User: The target is p53 and DNA damage-regulated protein 1 from Lophotrochozoa, possibly just one domain of it, and the binder is a 92-residue minibinder.

Target: MASVKKETDRLIDHLSVIEEAAEDILSDKQQIIEFDLRRNKTREALRSLQKSNKEKKSWICIGGMFIKMPKKTAVKMLEKDYDELEKEINETRTKLKPKVNKLRDLQNEDDIKGFGLEPLSQSEVRAVERLL

Starting binder: GEDDIIIIFFSKDGDNEEDRRRRRRRLPSSDWREDRRRIRDRIDELVDEYENSDDESDEEAEAIVREFIRLLLKYLKHLFKKRLKNIIDDID

Predicted complex (target, then binder):
């Protein structure tokens, strides 16, 4: 029984390492989604400021603070924010590609050598699920 | 007049706690961790039952328990491969 406990721990530790790599990828993907939403909102704000009439000041909400500033200044701040978001998205995407490749490599090393665990058929899966 | 101009909420949209909790609740990792814990607990139960049984040194009884535990490990691997496939599909 001691060898089976050790085999169980080794398998769970190995799967946890792969899971952590997968979760890091999902976190990066979620971050890209959030940056993209903010970038789109920044673009909408720029469009709105350019469309408004001859008023020279506008209210801008930044991090929960309302600041009244010249429209020209607001446009420059929003353009800078847009460029920073675009940069963050590109950097995250560039970092994401090797992480995905690493995950695929981990999956292809595959069948968890040294554990001797052959895949279950669908009928075996259903049988085990009834026993749990 | 100039106070009629409004505007713009940006940078923190989608940053409220409710939206973050909603997104985190949809991540598949929570289901996997529960399944992993349940299978580990079941394996620990089987080992404890065998070690506390009258069959303590019976090679046939040990072999049966060992084969059942290996079946549970195969199932855990099956669940993990299924989860990993779903994650990779979501990336694409």
């Amino acid at each position: 029984m001691a060898s089976v406990k050790k085999e169980t721990d080794r398998l769970i530790d190995h799967l946890s390492v792969i899971e952590e790599a997968a979760e890091d990828i999902l976190s990066d993907k979620q971050q890209i989604i959030e940056f993209d939403l903010r970038r789109n909102k920044t673009r909408e704000a720029l469009r709105s400021l350019q469309k408004s009439n001859k008023e020279k000041k506008s209210w801008i909400c930044i991090g929960g603070m309302f600041i009244k500033m010249p429209k020209k200044t607001a446009v420059k701040m929003l353009e800078k924010d847009y460029d920073e978001l675009e940069k963050e998205i590109n950097e995250t995407r560039t970092k994401l590609k090797p992480k995905v490749n690493k995950l695929r490599d981990l999956q292809n090393e595959d069948d968890i050598k040294g554990f001797g665990l052959e895949p279950l058929s669908q009928s075996e899966v259903r049988a085990v699920e009834r026993l749990l | 007049g100039e106070d009629d101009i409004i505007i713009i909420f940006f940078s923190k949209d989608g940053d409220n706690e409710e939206d973050r909790r909603r997104r985190r609740r949809r991540l598949p990792s929570s289901d996997w961790r529960e399944d992993r814990r349940r299978i580990r607990d079941r394996i620990d139960e089987l080992v404890d039952e065998y070690e506390n049984s009258d069959d303590e040194s019976d090679e046939e009884a040990e072999a049966i328990v060992r084969e059942f535990i290996r079946l549970l490990l195969k199932y855990l691997k099956h669940l993990f491969k299924k989860r990993l496939k779903n994650i990779i599909d979501d990336i694409d």

What is the site like?

Reply: It is mostly helical, with some strands and loops. The binder's third helix follows a hydrophobic surface including target Leu15, Leu103, Leu120 and Leu131. Its second helix faces target Glu19 and Glu23, and its strand pairs with the target's at Cys61. All structures and outcomes here come from computational prediction, without experimental checks.

User: What do Leu71→Ile and Tyr75→Phe do in the binder's third helix?

Reply: This mutant ranks lower. Phe75 keeps tyrosine's hydrophobic contacts but lacks the hydroxyl that bonds to target Glu129, while Ile71 only grazes target Val128. Either loss could be responsible.

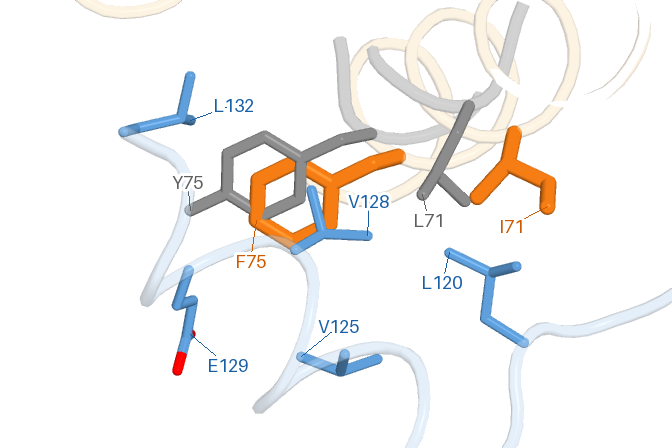
Leu71→Ile and Tyr75→Phe near target Val128 and Glu129, with old side chains gray, new ones orange and target residues blue. Throughout, dashed lines are the polar contacts of just the one model drawn; the text follows the consensus of the predictions, so the two can differ.

User: And Glu2→Asp, in the opening loop?

Reply: The ranking hardly moves. The shorter acid loses the salt bridge to target Lys68, suggesting that this pairing is dispensable.

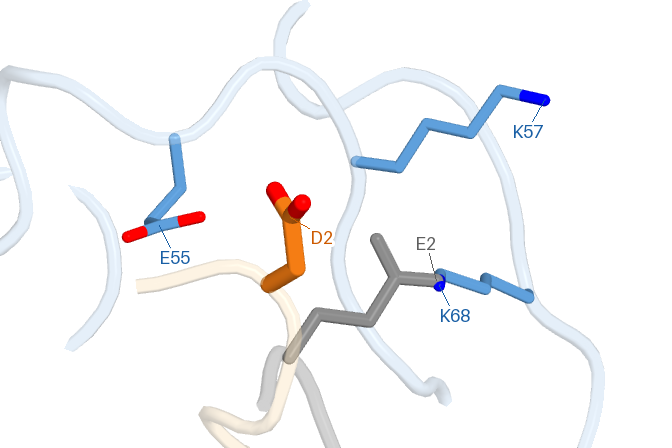
Glu2→Asp with target Glu55, Lys57 and Lys68.

User: What about Phe10→Met with Ser11→Val, just past the strand?

Reply: They rank level with the template. Met10 gives up the ring's contacts with target Ile62 and Asp81 but makes a backbone hydrogen bond to target Arg38. Val11 keeps its own such bond and reaches target Leu85, so gains may offset losses.

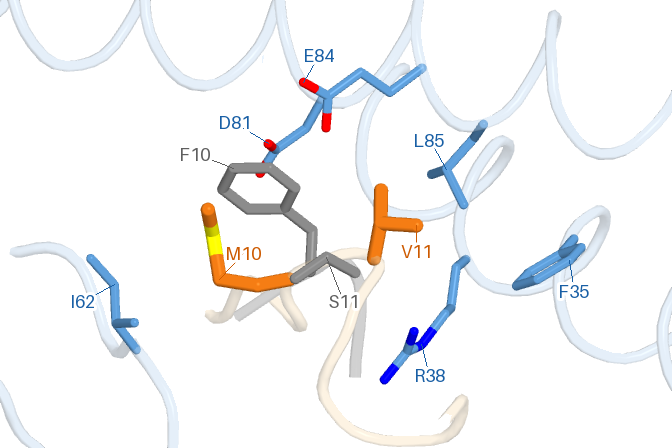
Phe10→Met and Ser11→Val near target Arg38, Ile62 and Leu85, with the old binder superposed on the new pose.

User: How does Ile8→Arg fare within the strand?

Reply: Predicted binding is essentially unchanged. Arginine loses the contact with target Ile60 and the backbone pairing with target Cys61, but binder Ile5 and Ile6 pick up nearby hydrophobic contacts, perhaps compensating.

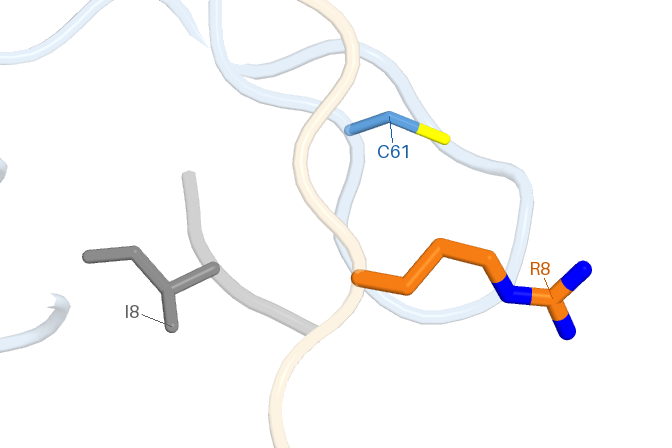
Ile8→Arg beside target Cys61, with the old binder superposed on the new pose.

User: Asp13→Glu together with Phe68→Trp?

Reply: The calculation has no real preference. Loop residue 13 goes from brushing target Arg38 to having no lasting contact, and in the third helix either ring rests against target Leu131. The starting design remains the template.

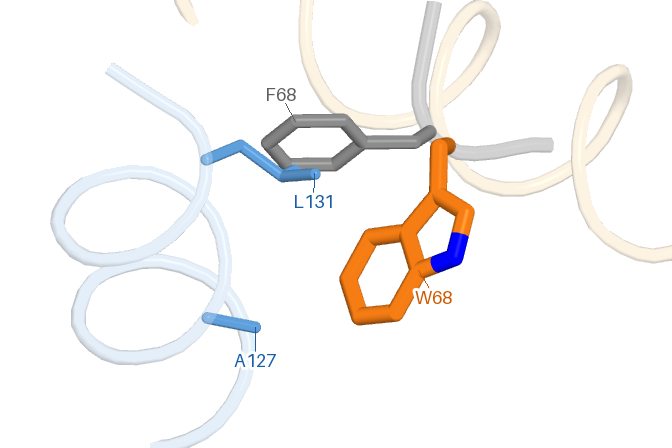
Phe68→Trp near target Ala127 and Leu131.

User: What happens with Phe80→Ile, further along that helix?

Reply: It is predicted to bind more tightly and becomes the template. Isoleucine still meets target Leu15 and Glu19, though no longer Ile18. Binder Arg40 gains a salt bridge to target Asp13, and binder Leu27 reaches target Ser27. The smaller side chain may let the neighboring helix settle differently.

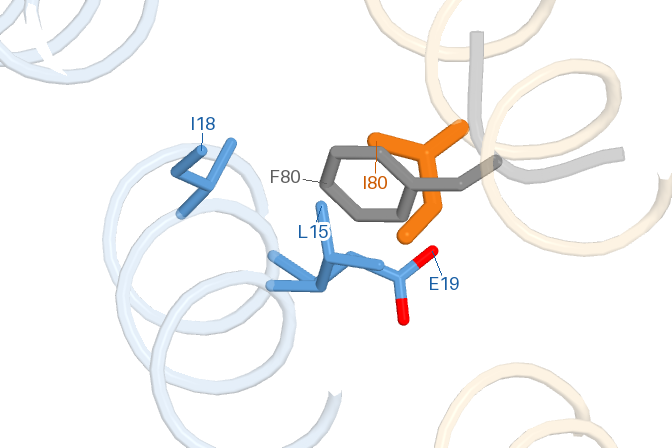
Phe80→Ile against target Leu15, Ile18 and Glu19.

User: And Lys74→Arg with Asn86→Val, both in the third helix?

Reply: This mutant ranks about the same. Arginine adds hydrogen bonds to the backbone of target Glu118 and Pro119 and a salt bridge to target Glu124, without evident benefit. Position 86 stays clear of the target.

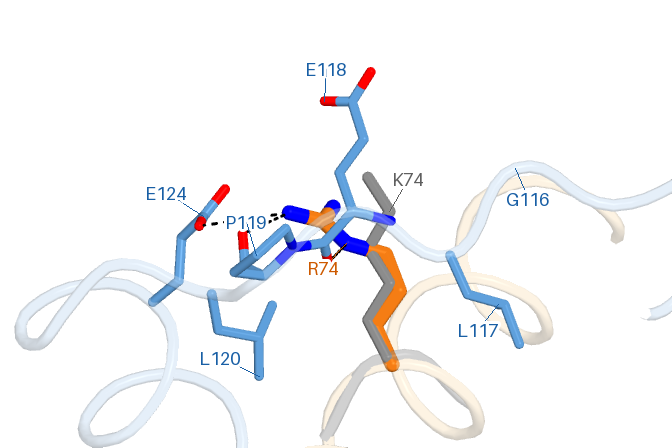
Lys74→Arg near target Glu118, Pro119 and Glu124.

User: What does Trp32→Tyr do in the second helix?

Reply: It is predicted to bind far more weakly. Tryptophan spans target Glu19, Ala22 and Leu26, whereas tyrosine reaches only Glu19, albeit with a hydrogen bond. Binder Ser29 also loses target Glu23. The broad indole probably covers a hydrophobic patch that a single ring cannot.

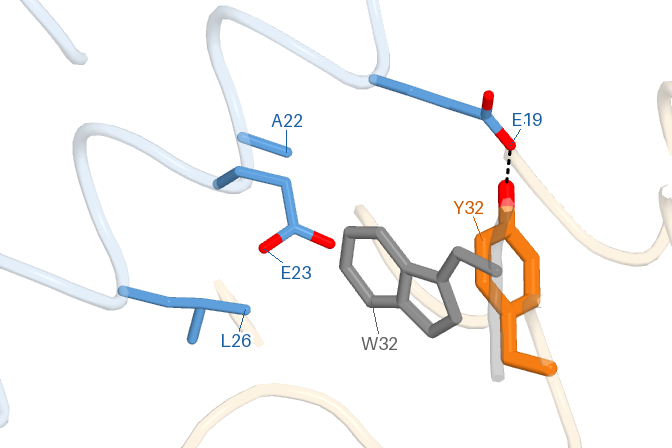
Trp32→Tyr facing target Glu19, Ala22, Glu23 and Leu26.

User: How about Arg36→Lys with Ile87→Val?

Reply: The calculation disfavors the pair. In the second helix, Lys36 keeps the hydrogen bond to target Ser16 but loses the salt bridge to target Glu19. In the third, Val87 retains target Ala22 and Leu26 and adds Ile25. The lost bridge is a plausible cause, though neither mutation is tried alone.

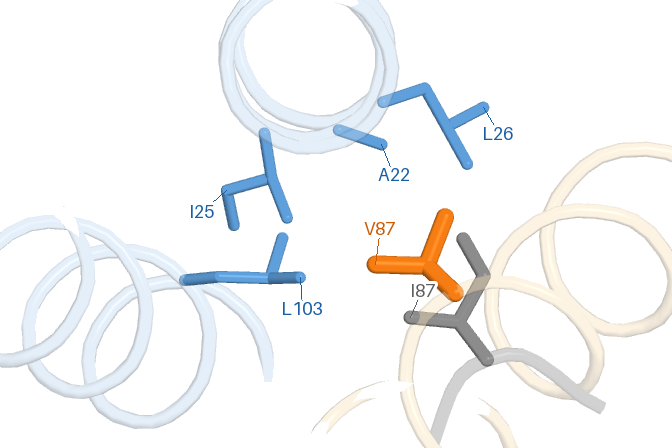
Ile87→Val among target Ala22, Ile25, Leu26 and Leu103.

User: And Ile43→Tyr, in the second helix?

Reply: That is expected to hurt. Both side chains touch target Thr8, but binder Arg26, Ser29 and Arg36 lose polar links to target Glu34, Glu23 and Ser16, respectively. The bulky ring may nudge the helix out of place.

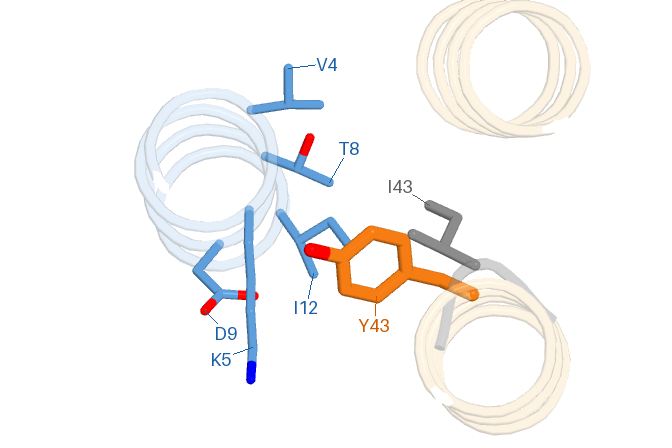
Ile43→Tyr near target Lys5, Thr8 and Ile12.

User: What about Ile43→Thr with His78→Ile?

Reply: This mutant ranks higher and takes over as the template. Thr43 maintains the contact with target Thr8, while Ile78, in the third helix, meets target Leu120 where histidine met Val125. Binder Arg42 also engages target Leu131. A compact residue at 43 or a hydrophobic partner for Leu120 could help, but their effects cannot be separated.

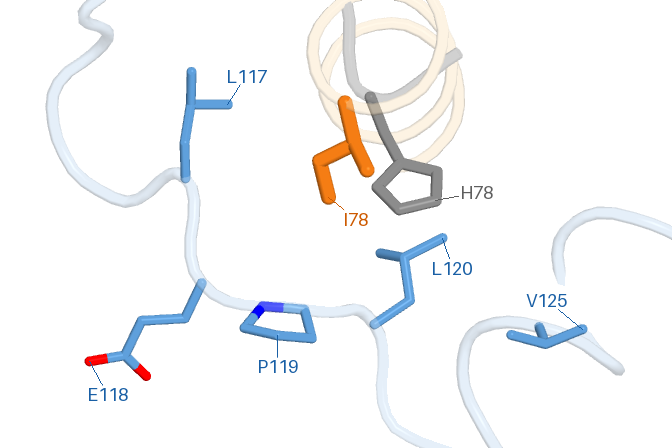
His78→Ile near target Leu120 and Val125.

User: Asp3→Ile with Arg33→Tyr?

Reply: They make no appreciable difference to the ranking. Loop residue 3 loosens its contact with target Trp59, and in this template's second helix neither arginine nor tyrosine at 33 engages the target consistently.

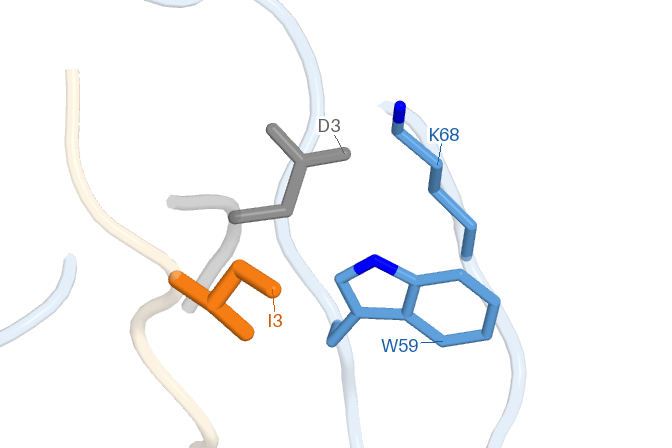
Asp3→Ile near target Trp59 and Lys68.

User: What does Lys74→Arg do by itself?

Reply: It is neutral in the calculation. Lysine here already touches target Leu120 and pairs with target Glu124. Arginine does both, and its added bonds to the target's loop backbone bring no clear gain.

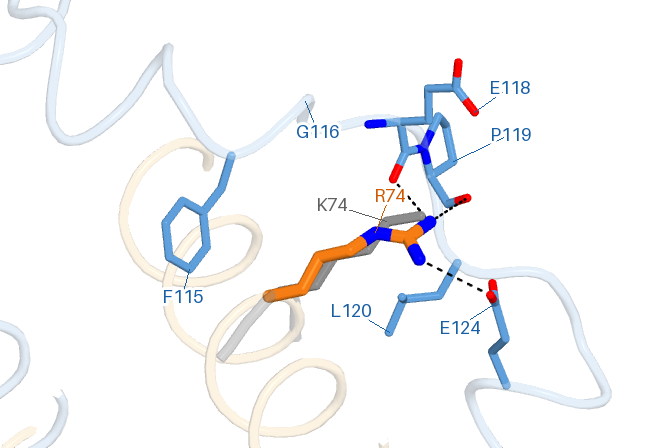
Lys74→Arg beside target Glu118, Pro119, Leu120 and Glu124.

User: And Leu72→Phe with Lys74→Asp?

Reply: The pair ranks much lower. Phe72, in the third helix, keeps target Leu131 and Leu132 and adds Val128. Asp74 loses the salt bridge to target Glu124 and puts a negative charge by an acidic stretch. Repulsion is plausible, but crowding by the ring could also contribute.

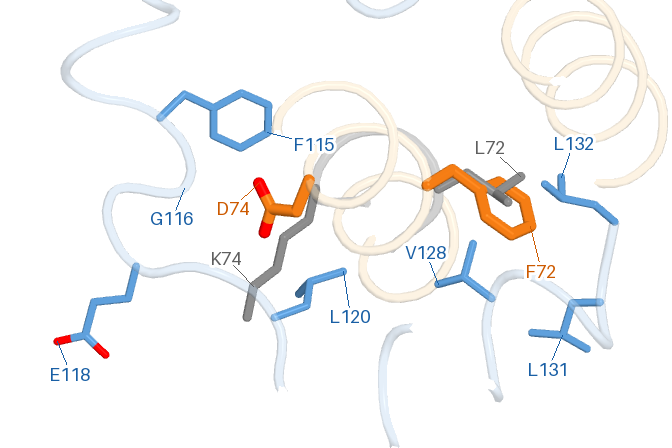
Leu72→Phe and Lys74→Asp near target Glu118, Leu120, Leu131 and Leu132.

User: How does Leu72→Val fare?

Reply: Weaker binding is predicted. Valine touches target Val128 but falls short of Leu131 and Leu132, and binder Lys74 loses its salt bridge. Leucine's length seems to suit the target's hydrophobic tail.

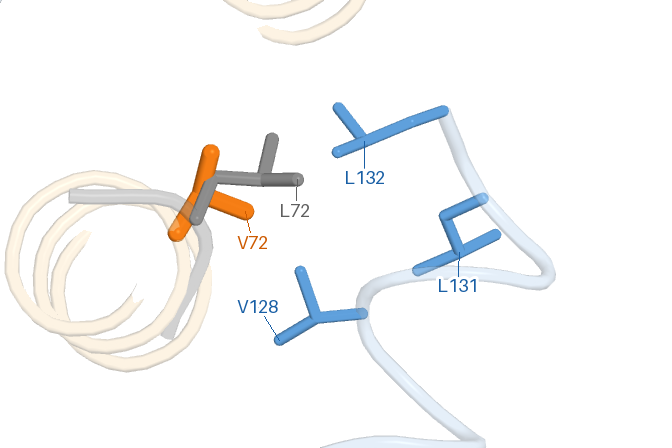
Leu72→Val with target Val128, Leu131 and Leu132.

User: What about Arg23→Tyr, in the first helix?

Reply: It ranks alongside the template. Tyrosine stays against target Gln30 but drops the salt bridge to target Glu34, perhaps tolerable because binder Arg26 also pairs with that acid.

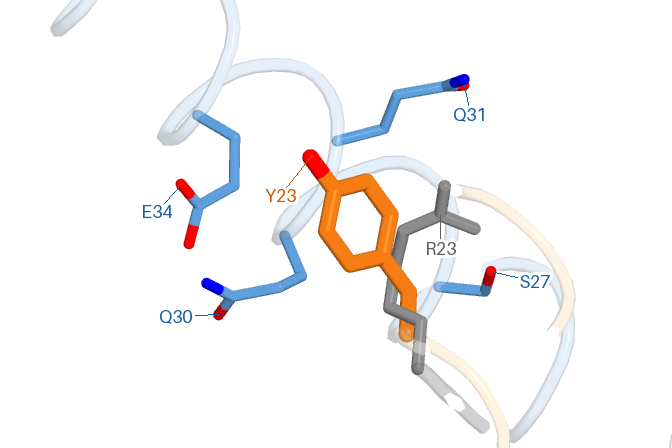
Arg23→Tyr near target Gln30 and Glu34.

User: And Lys12→Gln?

Reply: Predicted binding holds steady. Either side chain in this loop only skims target Arg38, so little is at stake.

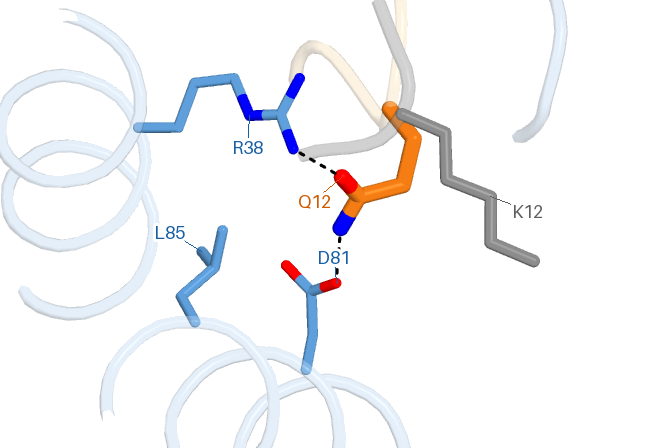
Lys12→Gln near target Arg38, Asp81 and Leu85, with the old binder superposed on the new pose.

User: Which design comes out best overall?

Reply: The template carrying Phe80→Ile, Ile43→Thr and His78→Ile. It ranks far above the start, with a confidently predicted interface.

Final binder: GEDDIIIIFFSKDGDNEEDRRRRRRRLPSSDWREDRRRIRDRTDELVDEYENSDDESDEEAEAIVREFIRLLLKYLKILIKKRLKNIIDDID

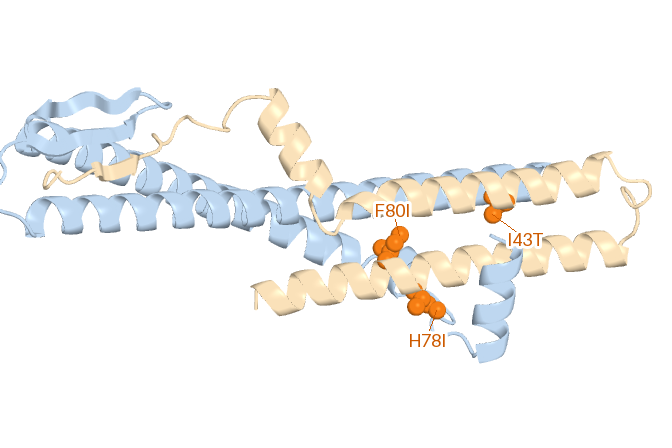
The final complex, with the target pale blue, the binder pale orange and side chains that differ from the start as orange spheres.

User: So what does this target want from a binder?

Reply: The predictions favor a long hydrophobic face on the third helix: binder Leu72 against target Leu131 and Leu132, Tyr75 against target Leu120 and Val128, and isoleucine over phenylalanine at 80, against target Leu15. Binder Ile78 and Thr43 are favored as a pair. The second helix needs Trp32's broad ring over target Ala22 and Leu26.

Positive side chains appear to suit the neighboring acids, with binder Arg36 at target Glu19 and lysine or arginine at 74 for target Glu124. The binder's loops and position 23 tolerate the substitutions tried.

The calculation argues against tyrosine at 32 or 43 and valine at 72. It also disfavors the combinations Ile71 with Phe75, Lys36 with Val87, and especially Phe72 with Asp74.